Interviewer: The target is UPF0102 protein MBAV_006537, from Magnetobacterium.
Target sequence: MVKRLLIGKYGEWVAMGYLKDLGYMIVERNYKNEAGEIDIIARDGQTVVFVEVKTRRSDTFGQPVEAITYRKRKKILNTALLYMQGLTPEPPARFDVISVKLTDNNSSTGYKKTLRHIKDAFEL
Starting binder sequence: SLQSDINLLKQFLAAVKKGRASTLKEIKELKALVKAGKASKEQQAYLKKLLKHDKMWVADAEEVKKAIRENKAELKRARAEEEAAGQ

Here is the predicted structure of the unmutated complex.
């Protein structure tokens, strides 16, 4: 059985590749400070983009809007604020969510990857 | 299934190996500039970041390889148990 942690790491890999294809620069992966963790920190031009990656496995009908809990959102915000304190001058910033869905297509070609990118998913 | 899990992990490992190849090429090029005394301060900082990220990729690849080995061993045991049970 594949551990949930490895599925999440694969989703992060997929998300980083997607962001690089959009022209973003990947600044940090799995950034941690005393306030919490952020999956990906990237740059879209001058804008610092804090990215939360949500990864699901298996096929489910309907893609519900995945709400990030209030507690999780608050941790991400606090972690980002501490990161931003180290930047001079302070750049513009936003929070994005990337959903990665891994679907077994019952073939030797592997899993199908479906990605959804929600820009400005929640406010600072 | 165990076989589906192995397939997913193999796909992940292949993706990591392919992504690393590009990063290792950039590292090689930047190291050459540093050795020649031609790397800017920004290029030196970027090299440090690439080396840090490559260490994370190596760790991920090793974890995935271990998981593949474990799942293959479990699959072999499950098939042997089915055969012994007359299934």
């Amino acid at each position: 059985m594949v551990k949930r942690l490895l599925i999440g790491k694969y989703g992060e890999w997929v998300a980083m590749g997607y962001l690089k294809d959009l022209g973003y620069m990947i600044v940090e992966r799995n950034y941690k400070n005393e306030a919490g963790e952020i999956d990906i920190i990237a740059r879209d031009g001058q804008t610092v983009v804090f990215v939360e990656v949500k990864t699901r496995r298996s096929d489910t009908f309907g893609q519900p809007v995945e709400a990030i809990t209030y507690r999780k959102r608050k941790k991400i915000l606090n972690t980002a604020l501490l990161y931003m304190q180290g930047l001079t001058p302070e750049p513009p910033a936003r929070f994005d969510v990337i959903s990665v869905k891994l679907t077994d297509n019952n073939s030797s070609t592997g899993y199908k990857k479906t990605l959804r990118h929600i820009k400005d998913a929640f406010e600072l | 299934s165990l076989q589906s899990d192995i397939n997913l992990l193999k796909q992940f490992l292949a993706a990591v190996k392919k992504g690393r190849a590009s990063t290792l090429k950039e590292i090689k090029e930047l190291k050459a500039l540093v050795k020649a005394g031609k790397a800017s301060k920004e290029q030196q900082a970027y090299l440090k970041k690439l080396l840090k990220h490559d260490k994370m990729w190596v760790a991920d690849a090793e974890e995935v390889k271990k998981a593949i080995r474990e799942n293959k061993a479990e699959l072999k045991r499950a098939r042997a148990e089915e055969e012994a049970a007359g299934q």
No assay stands behind any of this: the structures and every effect on binding are a model's predictions. Begin with Ala15→Glu in the binder's first helix. How does predicted affinity change?

Designer: Predicted affinity rises, so Glu15 joins the parent sequence. The binder's Ala15 only touches the target's Trp13. Glu15 still touches Trp13, reaches Tyr10 and Val14 as well, and forms a salt bridge with the target's Lys113. The likely reason is charge: an acid suits a spot beside a lysine, and alanine has nothing to offer it.

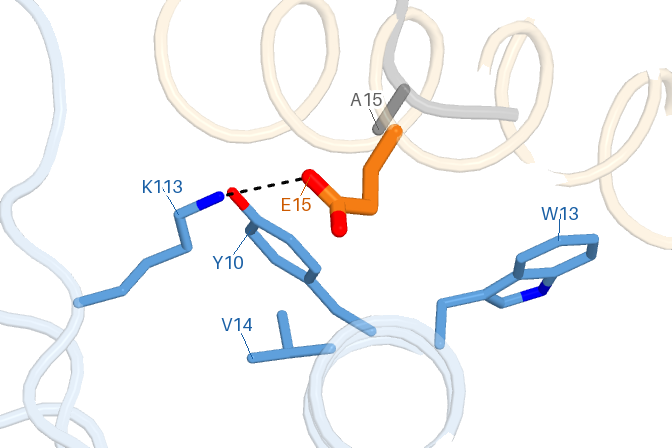
Ala15→Glu, with the old binder side chain in gray, the new one in orange, and the target's Tyr10, Trp13, Val14 and Lys113 in blue. In every panel, a dashed line is a polar contact in that particular model; the text follows the consensus of the predictions, so the two can differ.

Interviewer: Next, Asp5→Gln + Leu8→Tyr, both in the first helix. Does this design bind better or worse than the parent sequence?

Designer: Much worse, by the model's prediction, so both mutations are dropped. In the parent sequence, Asp5 hydrogen-bonds to the backbone of the target's Met1, touches Met1 and Val2, and pairs with Arg57. Gln5 keeps the contacts at the chain start but loses the salt bridge, perhaps because it has no charge. Tyr8 swaps Leu8's contact with Arg57 for new ones with Val2 and Leu102. The two changes came together, so the blame can't be divided between them.

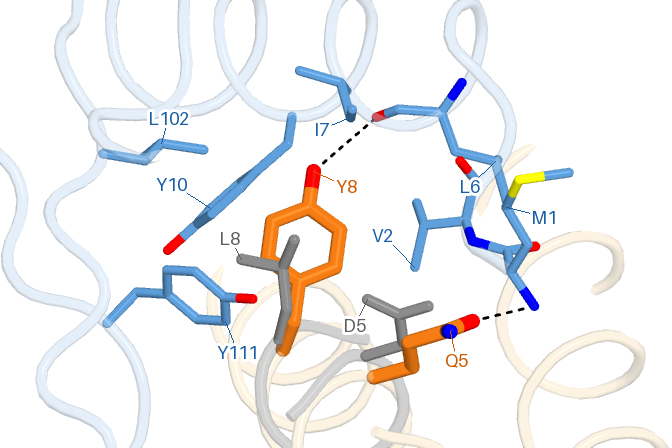
Asp5→Gln + Leu8→Tyr, shown with the target's Met1, Val2, Leu6, Ile7, Tyr10, Leu102 and Tyr111.

Interviewer: Phe12→Trp, also in the first helix. Might this design be expected to bind more poorly?

Designer: Yes, poorer binding is predicted, and Phe12 stays. Phe12 lies against the target's Leu6, Lys9, Tyr10 and Trp13. Trp12 keeps the first three but loses Trp13, and the neighboring Glu15 loses its contacts with Trp13 and Val14. Both side chains are aromatic, so size is the likelier problem: the bigger ring seems to fit less well here.

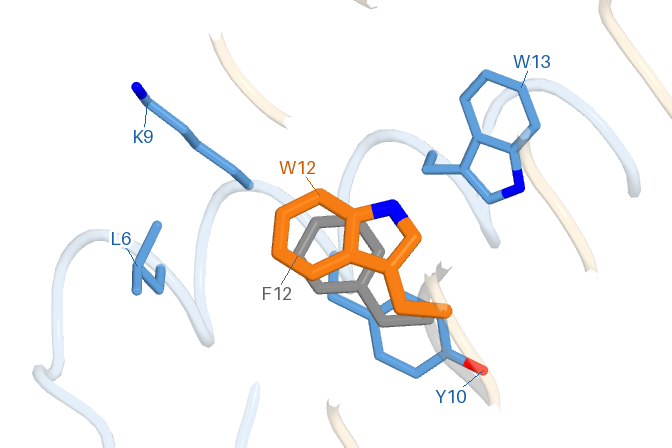
Phe12→Trp, shown with the target's Leu6, Lys9, Tyr10 and Trp13.

Interviewer: Back to position 5, this time with Asp5→Met alone. Is it correct to say that this design outperforms the parent sequence?

Designer: Incorrect; it is predicted to underperform, and Asp5 stays. Met5 still touches the target's Val2 and rests against Arg57, but the salt bridge to Arg57 and the hydrogen bond to the backbone of Met1 are gone. A plausible reason is that a greasy side chain is a poor partner for a charged arginine.

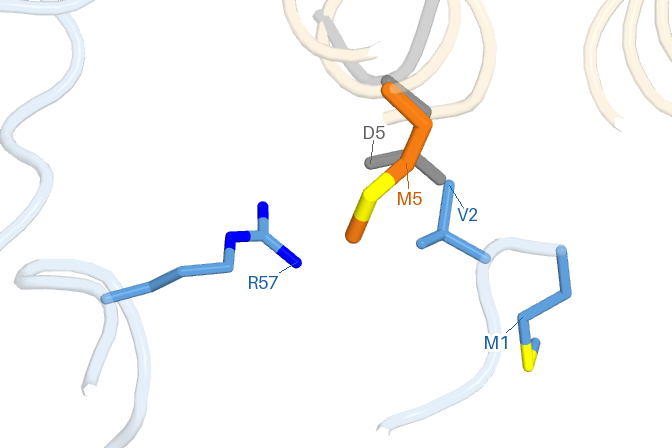
Asp5→Met, shown with the target's Met1, Val2 and Arg57.

Interviewer: Now Glu15→Asp, which keeps the acid but shortens it. What happens to predicted affinity?

Designer: Predicted affinity holds steady, and Glu15 is kept. Asp15 still pairs with the target's Lys113 and touches Tyr10, now with a hydrogen bond to it, but it no longer reaches Trp13 or Val14. Nearby, the binder's Gln11 loses some of its contacts with Tyr10 and Tyr111. Keeping the negative charge may be what preserves binding.

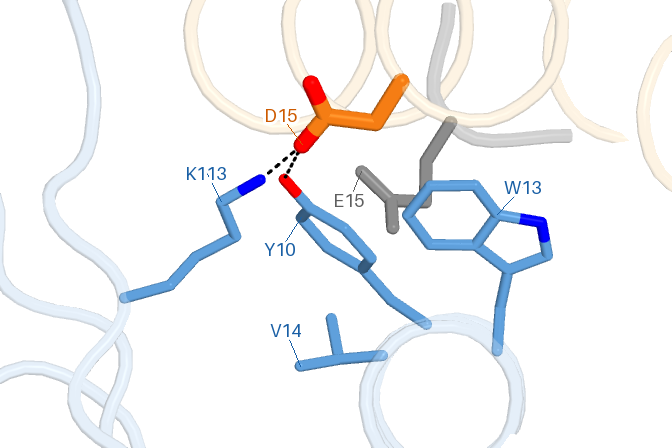
Glu15→Asp, shown with the target's Tyr10, Trp13, Val14 and Lys113.

Interviewer: Asp5→Gly + Glu74→Val, one mutation in each helix. Better or worse than the parent sequence?

Designer: Neither; predicted binding is about equal, and the parent sequence stands. Gly5 gives up Asp5's salt bridge with the target's Arg57 and its hydrogen bond at Met1, leaving only faint contact. Position 74, in the second helix, has no lasting contact with the target before or after. The contacts don't explain why so much can be lost at position 5 at no predicted cost, and Glu74→Val could be masking an effect.

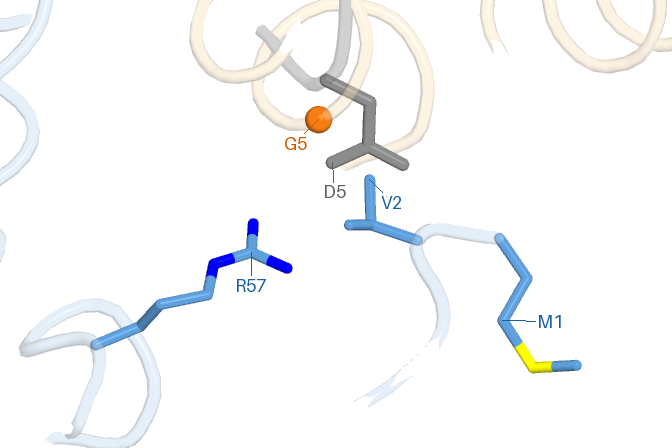
Asp5→Gly, shown with the target's Met1, Val2 and Arg57.

Interviewer: Leu8→Tyr on its own. Might this design bind more poorly?

Designer: Yes, poorer binding is predicted, and Leu8 stays. Leu8 touches the target's Ile7, Tyr10, Arg57 and Tyr111. Tyr8 loses Tyr111 but gains Val2 and Leu102, so the number of neighbors isn't the issue. The bulkier, more polar ring probably suits this greasy spot less well than leucine does.

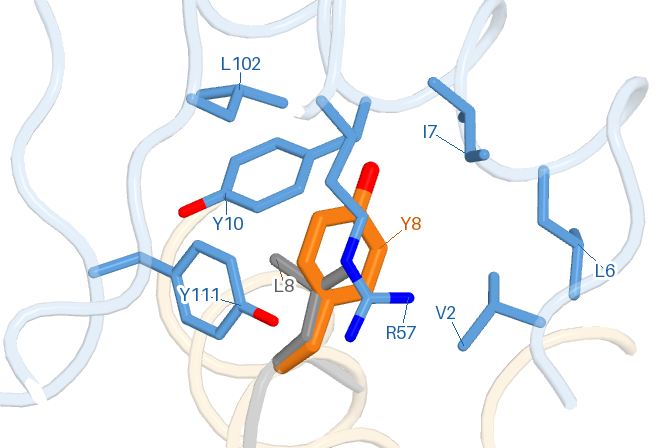
Leu8→Tyr, shown with the target's Val2, Leu6, Ile7, Tyr10, Arg57, Leu102 and Tyr111.

Interviewer: Ser4→Phe + Asn7→Thr, near the start of the first helix. Is it correct to say that this design outperforms the parent sequence?

Designer: Incorrect; it is predicted to perform on par, so neither mutation is adopted. Ser4 hydrogen-bonds to the target's Asp104 and Tyr111, while Phe4 only grazes that area. Asn7 has a marginal contact with Ser107, and Thr7 an equally marginal one with Gly110. The lost hydrogen bonds seem to carry little weight, though a paired change can hide opposing effects.

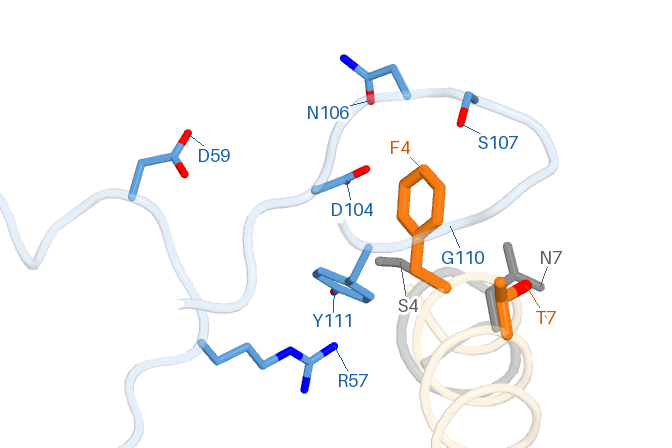
Ser4→Phe + Asn7→Thr, shown with the target's Arg57, Asp59, Asp104, Asn106, Ser107, Gly110 and Tyr111.

Interviewer: Arg79→Lys, far along the second helix. How does predicted affinity change?

Designer: Predicted affinity holds steady, and Arg79 stays. Neither side chain has a lasting contact with the target, and both carry a positive charge, so little change is unsurprising. The binder's Trp57 does pick up a contact with the target's Arg29, with no clear benefit.

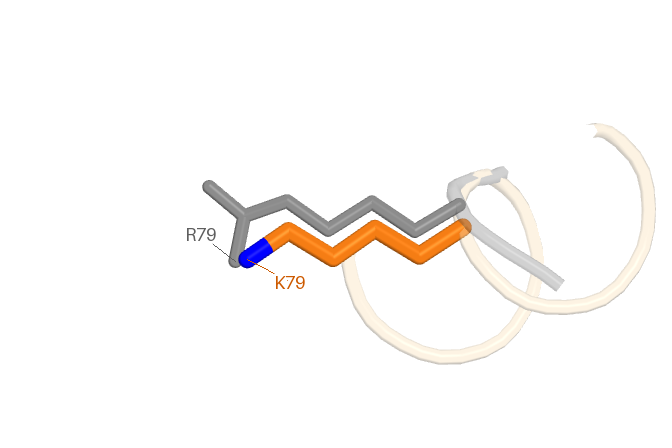
Arg79→Lys, where no target residue is close enough to be drawn.

Interviewer: Position 8 again, with Leu8→Trp. Better or worse?

Designer: Much worse, as predicted, and Leu8 stays. Trp8 touches plenty: the target's Val2, Leu6, Ile7, Tyr10 and Tyr111. It loses Arg57, however, and the disturbance spreads, as Ser4 loses its hydrogen bonds to Asp104 and Tyr111, and Asp5 its salt bridge with Arg57. The simplest inference is that the side chain is too large for this position.

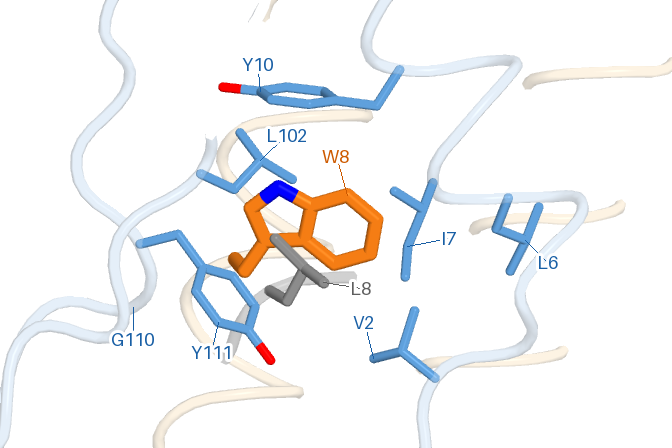
Leu8→Trp, shown with the target's Val2, Leu6, Ile7, Tyr10, Leu102, Gly110 and Tyr111.

Interviewer: Ser4→Ala. Might this design be expected to bind more poorly?

Designer: No; similar binding is predicted, and Ser4 stays. Ala4 can't replace Ser4's side-chain hydrogen bonds to the target's Asp104 and Tyr111, and only skims those residues. That suggests the bonds add little, perhaps because polar groups at an interface can often bond to water instead.

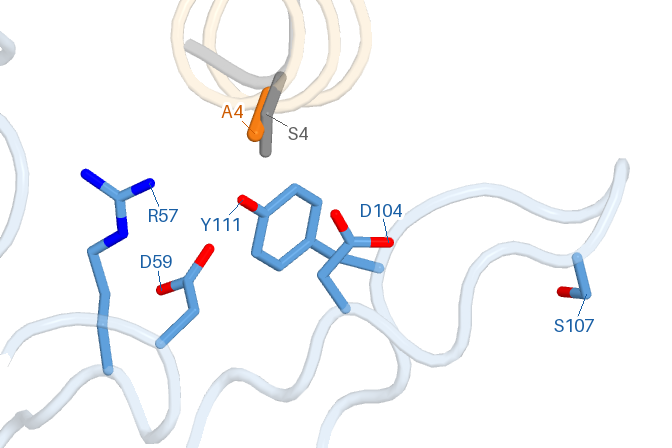
Ser4→Ala, shown with the target's Arg57, Asp59, Asp104, Ser107 and Tyr111.

Interviewer: Arg20→Lys + Met56→Glu, one mutation in each helix. Is it correct to say that this design outperforms the parent sequence?

Designer: Correct; it is predicted to outperform it, and both mutations are carried forward. Position 20 has only a slight contact with the target's Trp13, before and after. In the second helix, Met56 lies against the target's Arg29, while Glu56 is modelled just grazing it. An acid near an arginine makes sense on charge, but the two mutations were never separated, so neither can claim the gain.

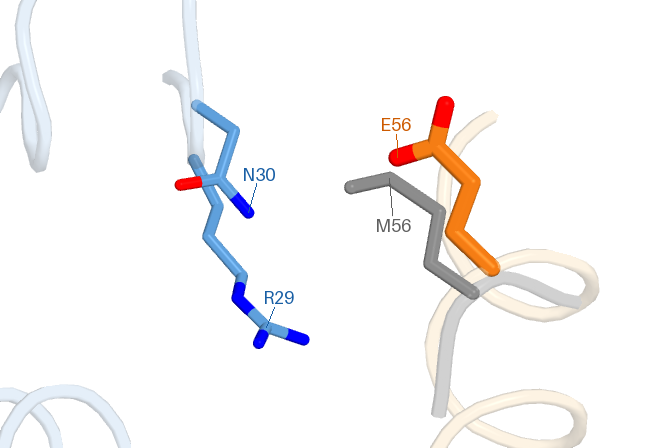
Met56→Glu, shown with the target's Arg29 and Asn30.

Interviewer: Leu9→Phe, in the first helix. What happens to predicted affinity?

Designer: Predicted affinity falls, and Leu9 stays. Leu9 sits against the target's Val2, whereas Phe9 moves to Leu6. Around it, Asp5 gains a salt bridge with the target's Lys3 but loses touch with Val2, and Phe12 loses Leu6. The larger ring probably crowds a place that suits leucine.

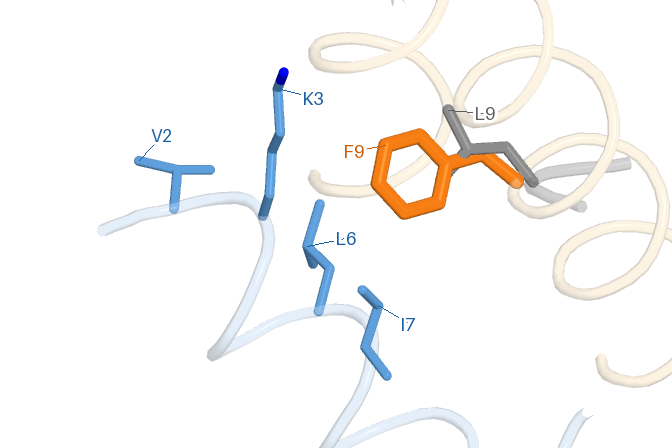
Leu9→Phe, shown with the target's Val2, Lys3, Leu6 and Ile7.

Interviewer: Asp60→Trp, in the middle of the second helix. Better or worse than the parent sequence?

Designer: Worse, by prediction, and Asp60 stays. Asp60 forms salt bridges with the target's Lys9 and Arg29 and a hydrogen bond to Trp13. Trp60 instead lies against Leu5, Leu6 and Lys9. It gains greasy contact but gives up a negative charge between two positive residues, which is the likely cost.

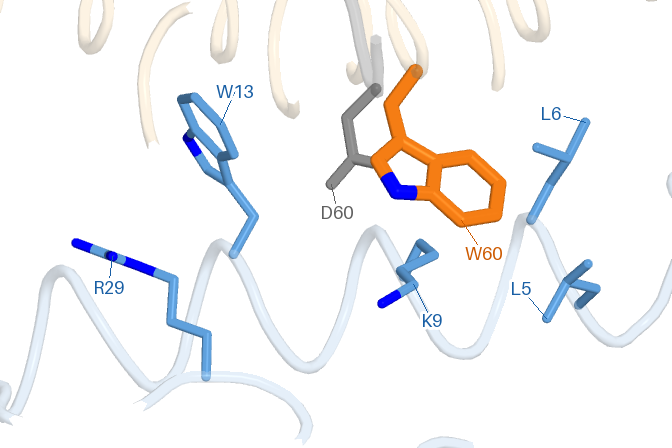
Asp60→Trp, shown with the target's Leu5, Leu6, Lys9, Trp13 and Arg29.

Interviewer: His53→Asn, also in the second helix. Might this design bind more poorly?

Designer: No; similar binding is predicted, and His53 stays. His53 hydrogen-bonds to the backbone of the target's Val27 and to Glu28. Asn53 is also polar but shorter, and keeps only a slight contact with Val27. Those two bonds apparently contribute little in the model.

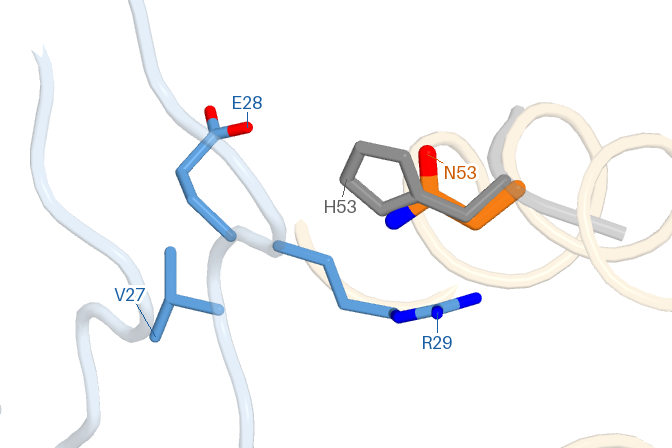
His53→Asn, shown with the target's Val27, Glu28 and Arg29.

Interviewer: Leu9→Gln. Is it correct to say that this design outperforms the parent sequence?

Designer: Incorrect; it is predicted to underperform, and Leu9 stays. Gln9 still touches the target's Val2, and the binder's Gln11 even gains contact with Tyr10. The contact survives but its character changes: a polar side chain against a greasy valine is probably a poorer match.

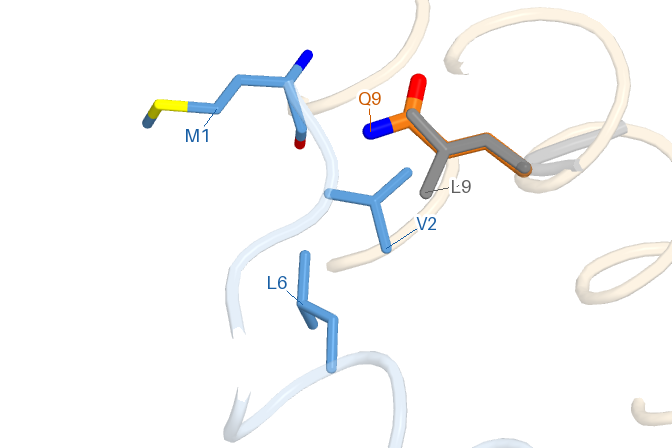
Leu9→Gln, shown with the target's Met1, Val2 and Leu6.

Interviewer: Leu2→Glu, at the very start of the first helix. How does predicted affinity change?

Designer: Predicted affinity holds steady, and Leu2 stays. Leu2 has only a glancing contact with the target's Met1, and Glu2 has no lasting one. With so little at stake, even a switch from greasy to charged makes no clear difference.

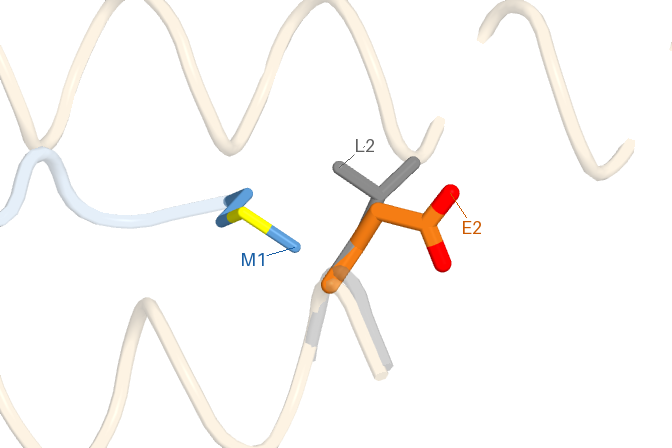
Leu2→Glu, shown with the target's Met1.

Interviewer: Ser22→Tyr, further along the first helix. Better or worse?

Designer: Much better, by prediction, and Tyr22 joins the parent sequence. Ser22 hardly meets the target's Lys20. Tyr22 lies against Lys20 and hydrogen-bonds to Asp21, probably because it is large enough to reach both and still has a polar group. Phe12 also shifts, gaining the target's Val2 and Ile7 while losing Lys9, which may contribute.

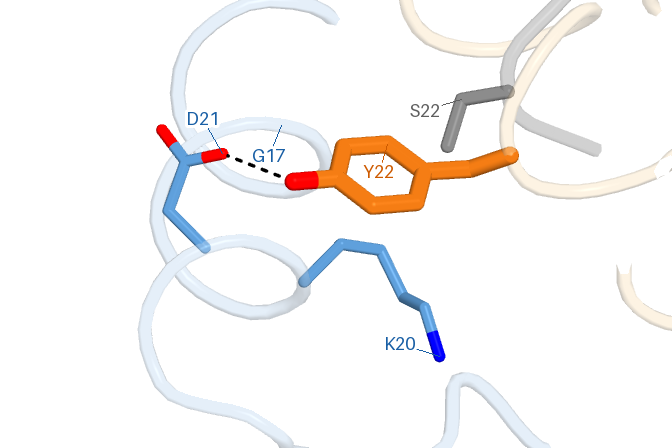
Ser22→Tyr, shown with the target's Gly17, Lys20 and Asp21.

Interviewer: Which design ends up as the best?

Designer: That one. It carries Ala15→Glu, Arg20→Lys, Ser22→Tyr and Met56→Glu, and its predicted binding is far better than the starting design's. In its modelled complex, Glu56 now forms a salt bridge with the target's Arg29.
Best binder sequence: SLQSDINLLKQFLAEVKKGKAYTLKEIKELKALVKAGKASKEQQAYLKKLLKHDKEWVADAEEVKKAIRENKAELKRARAEEEAAGQ

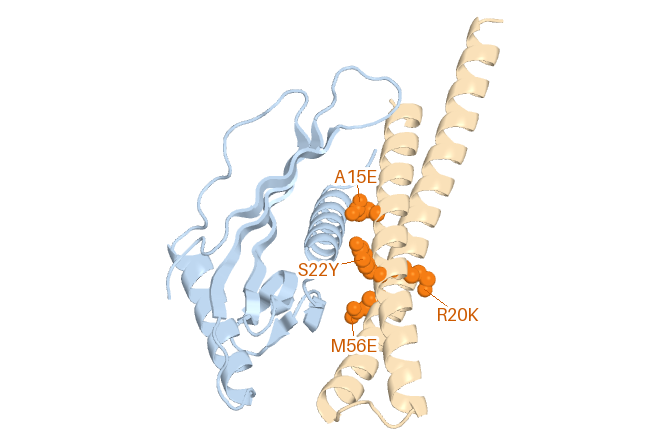
The whole complex, with the target in pale blue, the binder in pale orange, and the side chains that differ from the start as orange spheres.

Interviewer: So what does this target want from a binder?

Designer: The predictions favor a greasy core on the first helix, ringed by acids. Leucine is the best choice tried at positions 8 and 9, near the target's Val2 and Tyr111: aromatic rings are predicted to hurt at both, and glutamine hurts at 9. Phenylalanine is preferred to tryptophan at 12, among Val2, Leu6, Ile7, Tyr10 and Trp13.

The target's positive residues call for negative partners. Position 15 wants an acid for Lys113, and glutamate and aspartate do about equally well. Asp60 is worth keeping near Arg29. Glutamate at 56 looks promising beside the same arginine, but it was tried only together with Arg20→Lys. Position 5 is less settled: methionine is predicted to hurt, yet glycine, paired with a distant change, costs nothing.

At 22, a tyrosine that reaches Lys20 and Asp21 brings a large predicted gain. Positions 2, 4, 53 and 79 tolerate the changes tried, so they are poor places to look for improvement. Above all, avoid judging a mutation by how much it touches: tryptophan at 8 and at 60 makes ample contact, and both are predicted to bind worse.